Nanobody design against a RelE family toxin

The target is a type II toxin-antitoxin system RelE family toxin from Planococcaceae.

Target sequence: MLKILLDKQPRKFLQKQEKSVQLRIYNALQGLKEIPPVGDIRKMQGRQDSYRLRVGTYRAIYTIDYVSETVHILTIDNRGSIY

Starting nanobody, numbered sequentially along the chain: QVQLVESGGGLVQAGDSLRLACAASGITVDDYLMGWFRQAPGKEREYIARITPFLRITYYADSVKGRYTISRDNAKNTAYLQMNSLKPEDTANYYCAALKDDFGSFGSSSFIYWGQGTQVTVSS

Co-folded model of the target and the binder:
């Protein structure tokens, strides 16, 4: 049973979004708690156990720590945004 | 030393309202997933409501949906359960609980911190 913890950047990003966007991303992140994880997921090239979840024009970068049973959401951004 | 202390229970009549409070120390309630459970005599503990940290996304069991509202007051470091239109079958010992999880699923029950409970009795 995986937990989800948001880093500072994803927290601030979500707080600025409209409620509908918050809920859409919230619901998509719930899929990361499943085994196997559900969603539009790709493994990031390079080191560490880093993954990308795509939710429409938004993307979340995350890692999984199986010892602590935690999904850490490192960044969330919007590919269509200049911010 | 995390401590959760429930209060606000009591004896009420059917149709009445009651507000339970869960005062926390040792944690900041805004950083935790806060949940409410109840247990009637001879029954399994029932997970009835929860609210996520910061986005404040709520969920309710069907048995209480529309009648109960979970909330919190960060200034008082306290979670609340507003219970309206109470019925005799709502009679139970009510517990608050906390878990460090920004996105807890309803029905998943790995809560770490628990209160001692407060009794609610609804007479017909």

All structures and outcomes here are model-based predictions, untested by experiment.

When D102Y/S105P/S108V is introduced into the starting design, predicted binding is greatly weakened. All three positions lie in CDR3. Binder D102 pairs its backbone with target I4, rests against L5 and L6, hydrogen bonds to the L6 backbone and forms a salt bridge with R11. Binder S105 only grazes target Q30 and K33, and S108 touches target M1. The mutant has no reliable modelled placement. Losing the aspartate is a plausible cause, though proline could also distort the loop.

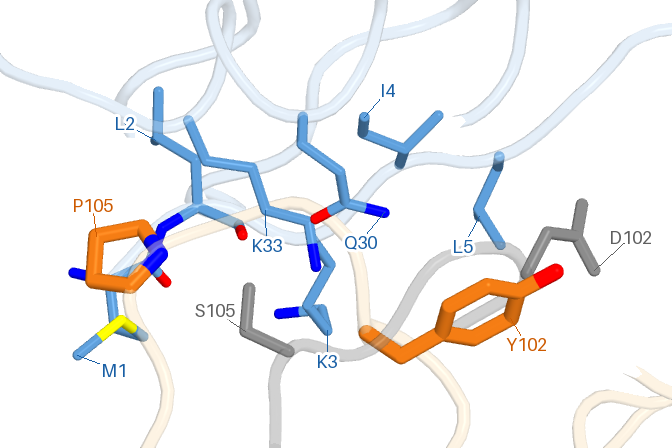
D102Y and S105P overlaid on the earlier pose near target M1 to L5, Q30 and K33, with old side chains gray, new ones orange and target residues blue. Here and below, any dashes link polar atoms that lie close in one sampled model; the text follows the consensus of the predictions, so the two can differ.

Relative to the running best, still the starting design, D102F/S105V seems to strongly disfavor complex formation. Again no dependable complex emerges. Phenylalanine can neither pair with the charge of target R11 nor accept a hydrogen bond from the L6 backbone. Both mutants so far also alter binder S105, so position 102 is only a suspect.

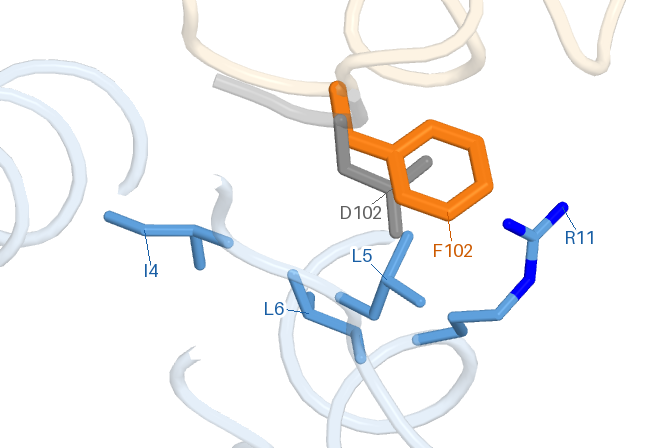
D102F with target I4, L5, L6 and R11.

Computationally, the binder carrying L55Q/F103I binds far less favorably than the running best. Binder L55, in CDR2, lies against target helix residues L14 and Q22. Binder F103, in CDR3, fills a largely hydrophobic patch formed by target I4, L6, Y26 and L29. The mutations make the first contact polar and the second smaller, but without a trustworthy model of the complex their effects cannot be separated.

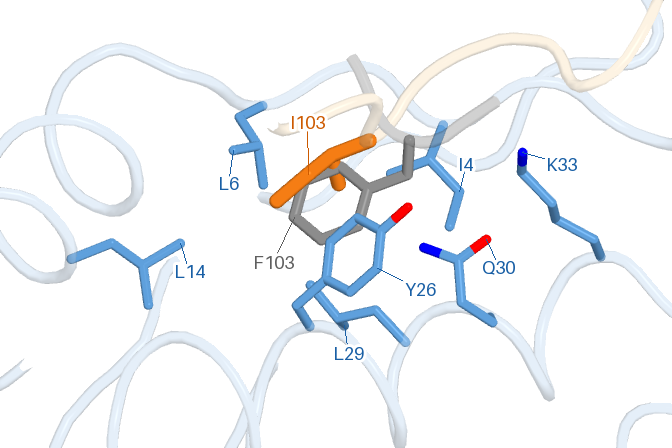
F103I among target I4, L6, L14, Y26, L29, Q30 and K33.

R50K/F54R/S105G in the binder is expected to lower affinity sharply. In CDR2, R50 hydrogen bonds to target Y26, while F54 covers target L6, R11, L14 and Q15. The mutant finds no convincing placement. An arginine at 54 would bring positive charge beside target R11, although the shorter lysine at 50 or the flexible glycine at 105 may also contribute.

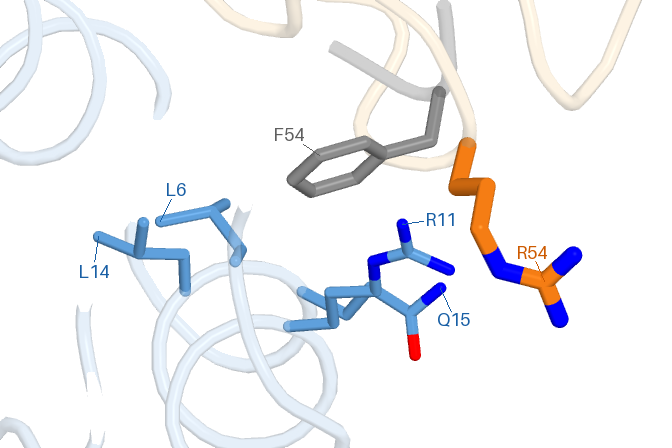
F54R with target L6, R11, L14 and Q15.

There is reason to expect that F103I/S105D makes binding much stronger. Binder I103 keeps the contacts with target I4, Y26 and L29, gives up L6 and rests against Q30, which binder F106 now also reaches. Binder D105 only brushes target M1, Q30 and K33, but a negative charge near that lysine may help. Neither mutation can take sole credit. Isoleucine is evidently acceptable at 103, which casts suspicion on L55Q in the earlier pairing. This mutant becomes the running best.

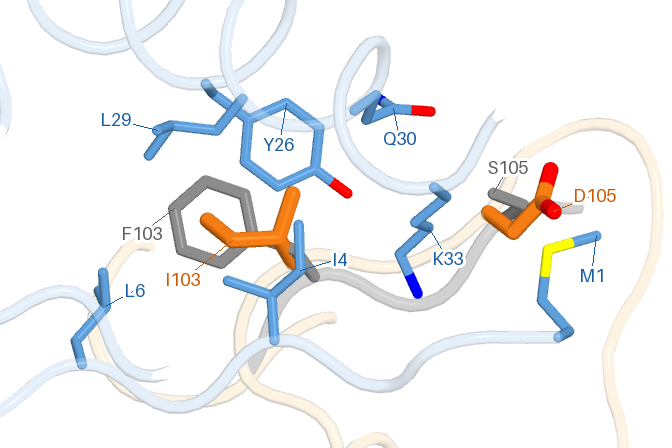
F103I and S105D with target M1, I4, L6, Y26, L29, Q30 and K33.

Carrying D31S/F54D, the binder is predicted to be severely impaired in binding relative to the running best. Binder D31, in CDR1, has no lasting target contact, whereas F54 lies against target L6 and R11. No credible complex is obtained. Aspartate might seem a good partner for R11, but it removes a broad nonpolar surface, and that loss is the likelier explanation.

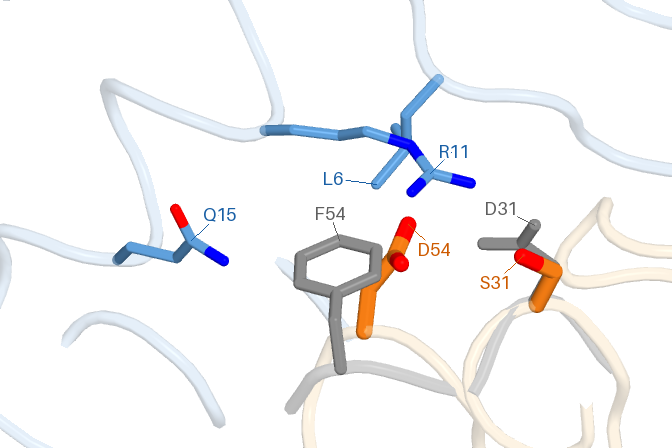
F54D and D31S overlaid on the earlier pose, with target L6, R11 and Q15.

When L55V/K100H is introduced into the running best, predicted binding is improved. Binder V55 touches target L14 and Q22 just as leucine did. In CDR3, H100 keeps the lysine's contact with target L5 without holding a positive charge close to target R11. Relief of that repulsion is a possible reason, though the model also loses the salt bridge from binder D102 to R11 and backbone hydrogen bonds to target K33 and Y26. Both mutations are carried forward.

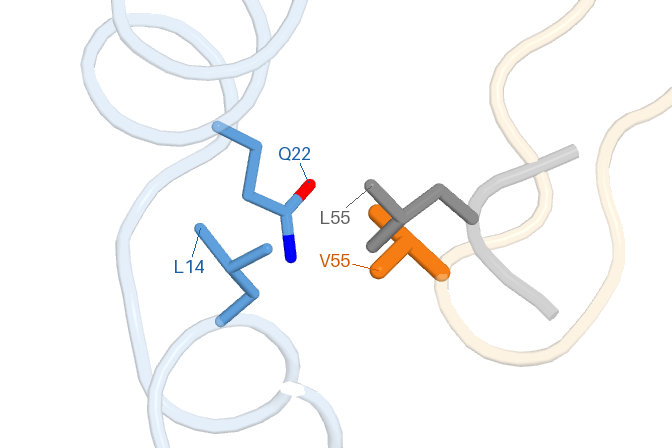
L55V with target L14 and Q22.

Relative to the running best, D101E/D105I seems to strongly disfavor complex formation. Binder E101 preserves the aspartate's contact with target K3, its hydrogen bond to the I4 backbone and its salt bridge with K33. Binder I105 gains contacts with target K3 and K33, while H100 leaves target L5. These contacts do not explain so large a drop, although replacing an acid with a hydrophobic group beside lysines may be costly.

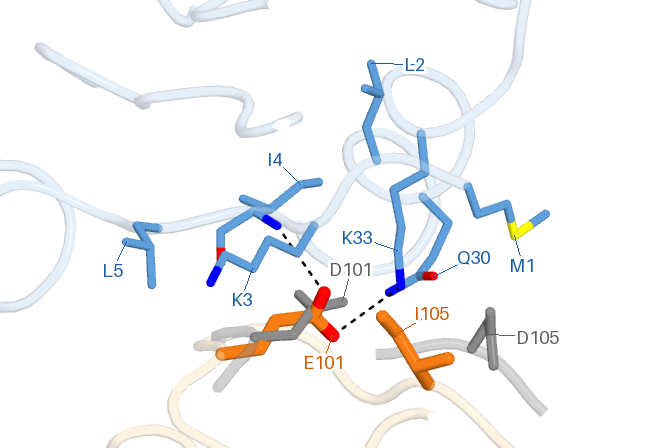
D101E and D105I with target M1 to L5, Q30 and K33.

Computationally, the binder carrying D31R/H100K binds comparably to the running best, which is retained. Binder K100 touches target L5 as histidine did, R31 brings a like charge near target R11, and I103 loses contact with target K33. Since lysine returns here at no clear net cost, the case for histidine at 100 is limited.

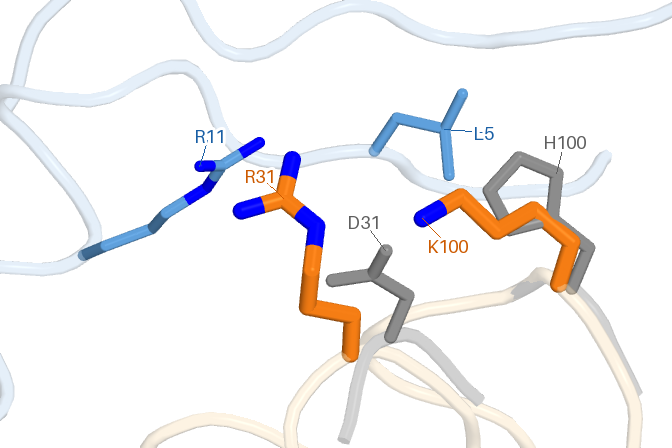
H100K and D31R with target L5 and R11.

T52K/D102F in the binder is expected to lower affinity greatly. Binder T52, in CDR2, sits against target Y26, where a long charged side chain may fit poorly. Phenylalanine at 102 again removes the group that hydrogen bonds to the target L6 backbone. The complex cannot be modelled with confidence, as in the earlier D102F mutant, and this time position 105 is untouched.

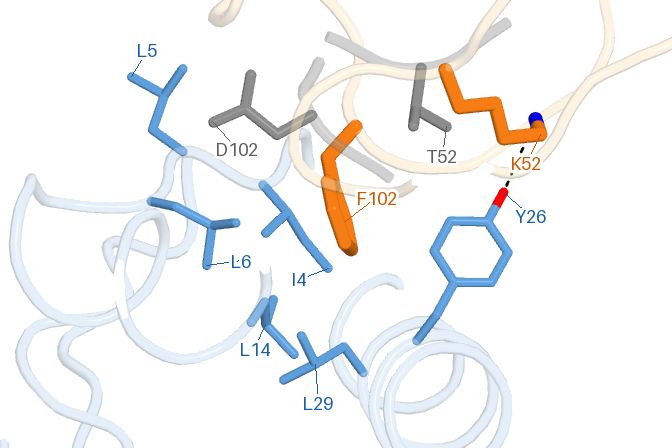
D102F and T52K with target I4, L5, L6, L14, Y26 and L29.

There is reason to expect that I57V/D101G makes binding much weaker. Binder I57, in CDR2, rests on target L23 and Y26, and valine shortens its reach. Glycine at 101 removes the carboxylate that links the target I4 backbone and K33, and may loosen CDR3. That is the more drastic change, but the mutant has no reliable placement from which to confirm a cause.

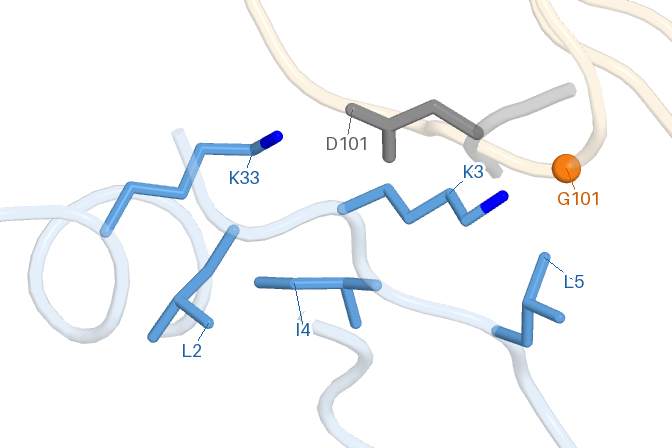
D101G overlaid on the earlier pose, with target L2, K3, I4, L5 and K33.

Carrying V55L/G107R/F111Y, the binder is predicted to be improved in binding over the running best. The restored L55 touches target Q22 and Y26, where valine touched L14 and Q22. In CDR3, R107 reaches target M1, a contact glycine lacked, while position 111 still makes no steady contact. Elsewhere, binder R50 and Y59 gain hydrogen bonds to target Q30 and N27 respectively, and F54 gains target Q15, though D101 and I103 lose some contact with the target lysines. The benefit may come from a better seating of CDR2 along the helical surface. All three mutations are carried forward.

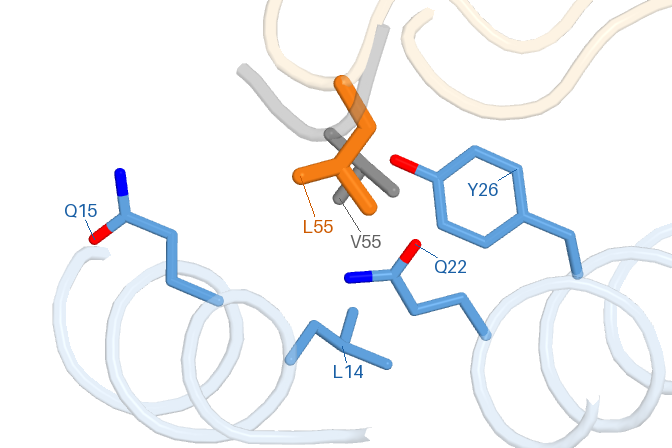
V55L with target L14, Q15, Q22 and Y26.

When D102W/D105N is introduced into the running best, predicted binding is greatly weakened. In the running best, binder D102 and D105 form salt bridges with target R11 and K33 respectively. Tryptophan keeps the backbone pairing with target I4 and lies against L5, L6 and R11, but loses the salt bridge and the hydrogen bond to the L6 backbone. N105 makes no steady contact, and the binder's hydrogen bonds to target Q30 and N27 also disappear. Aromatic bulk apparently cannot make up for these polar interactions.

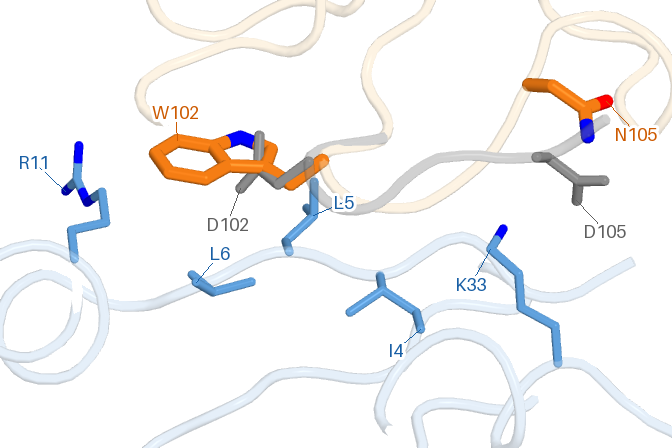
D102W and D105N with target I4, L5, L6, R11 and K33.

Relative to the running best, H100K/I103F/R107G seems to strongly disfavor complex formation. Each mutation restores a starting residue. Binder K100 leaves target L5 and sits near the like charge of R11, and G107 gives up target M1. Binder F103 reaches further, to target L14, yet CDR2 loses its hydrogen bonds to target Q30 and N27 and the contact between L55 and target Y26. The larger ring may shift the binder, but the reversions are not tested separately.

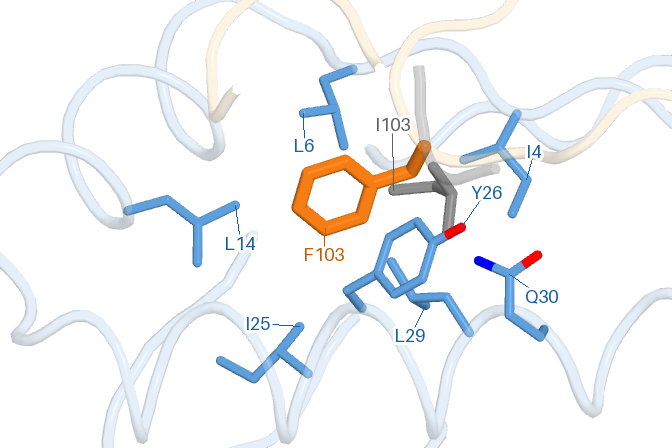
I103F among target I4, L6, L14, I25, Y26, L29 and Q30.

Computationally, the binder carrying F54L/S109G binds unfavorably compared with the running best. Binder L54 keeps the contacts with target R11 and Q15, and G109, in CDR3, loses only a glancing touch on target M1. Binder L55 moves from target Y26 to L14, and the hydrogen bonds to target Q30 and N27 are lost. Leucine may support the position of CDR2 less well than a flat ring does.

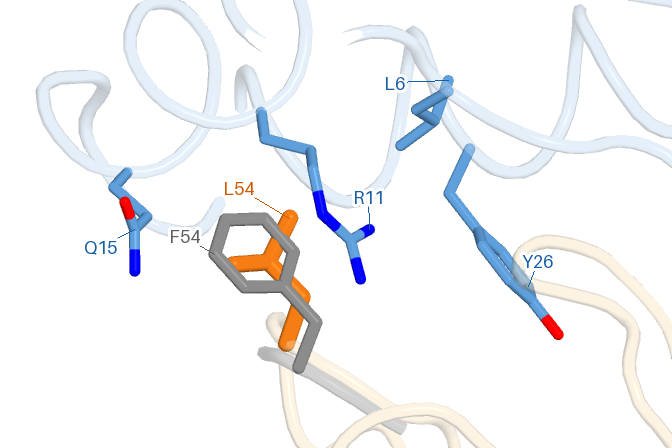
F54L with target L6, R11, Q15 and Y26.

F54I/S110L in the binder is expected to lower affinity. Binder I54 keeps target R11 but loses Q15, while L110, in CDR3, touches target M1 as serine did. Binder L55 and I57 gain contacts along the helical surface, but CDR3 loses several, including that of I103 with target L6. Both aliphatic replacements at 54 accompany milder setbacks than the charged ones, consistent with a need for nonpolar surface that phenylalanine meets best.

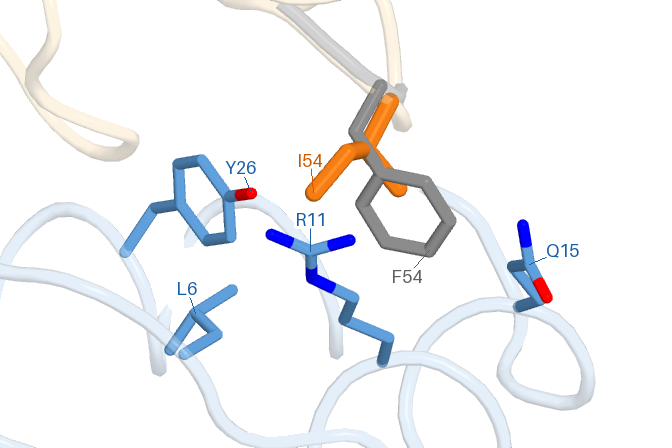
F54I with target L6, R11, Q15 and Y26.

The best design overall is the one obtained with V55L/G107R/F111Y. It differs from the start by K100H/F103I/S105D/G107R/F111Y, has a confidently modelled interface and is predicted to bind far better.

Final sequence: QVQLVESGGGLVQAGDSLRLACAASGITVDDYLMGWFRQAPGKEREYIARITPFLRITYYADSVKGRYTISRDNAKNTAYLQMNSLKPEDTANYYCAALHDDIGDFRSSSYIYWGQGTQVTVSS

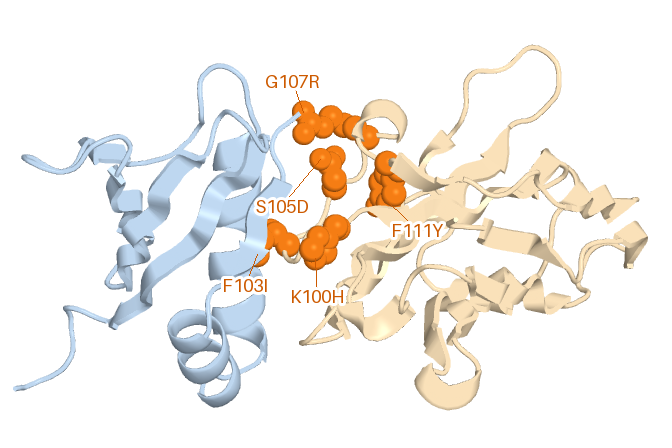
The whole final complex, with the target pale blue, the binder pale orange and side chains that differ from the start as orange spheres.

The predictions favor a binder whose CDR3 pairs with the target strand around I4 and offers acidic groups to the nearby basic residues. Binder D101 serves the target I4 backbone and K33, D102 the L6 backbone and R11, and D105 also K33. Between them, position 103 needs a hydrophobic side chain for target I4, L6, Y26 and L29, with isoleucine in the best designs. H100 and R107 add contacts with target L5 and M1, though their individual value, like that of Y111, is unresolved.

In CDR2, the predictions favor phenylalanine at 54 against target R11 and Q15, leucine or valine at 55, and keeping T52 and I57 against target Y26, with R50 and Y59 hydrogen bonding to target Q30 and N27. They argue against aromatics at 102, charge at 54, glutamine at 55, and giving up the aspartates at 101 and 105. Every mutant combines several mutations, so these preferences remain inferences, firmest at 54 and 102, where different replacements repeatedly point the same way.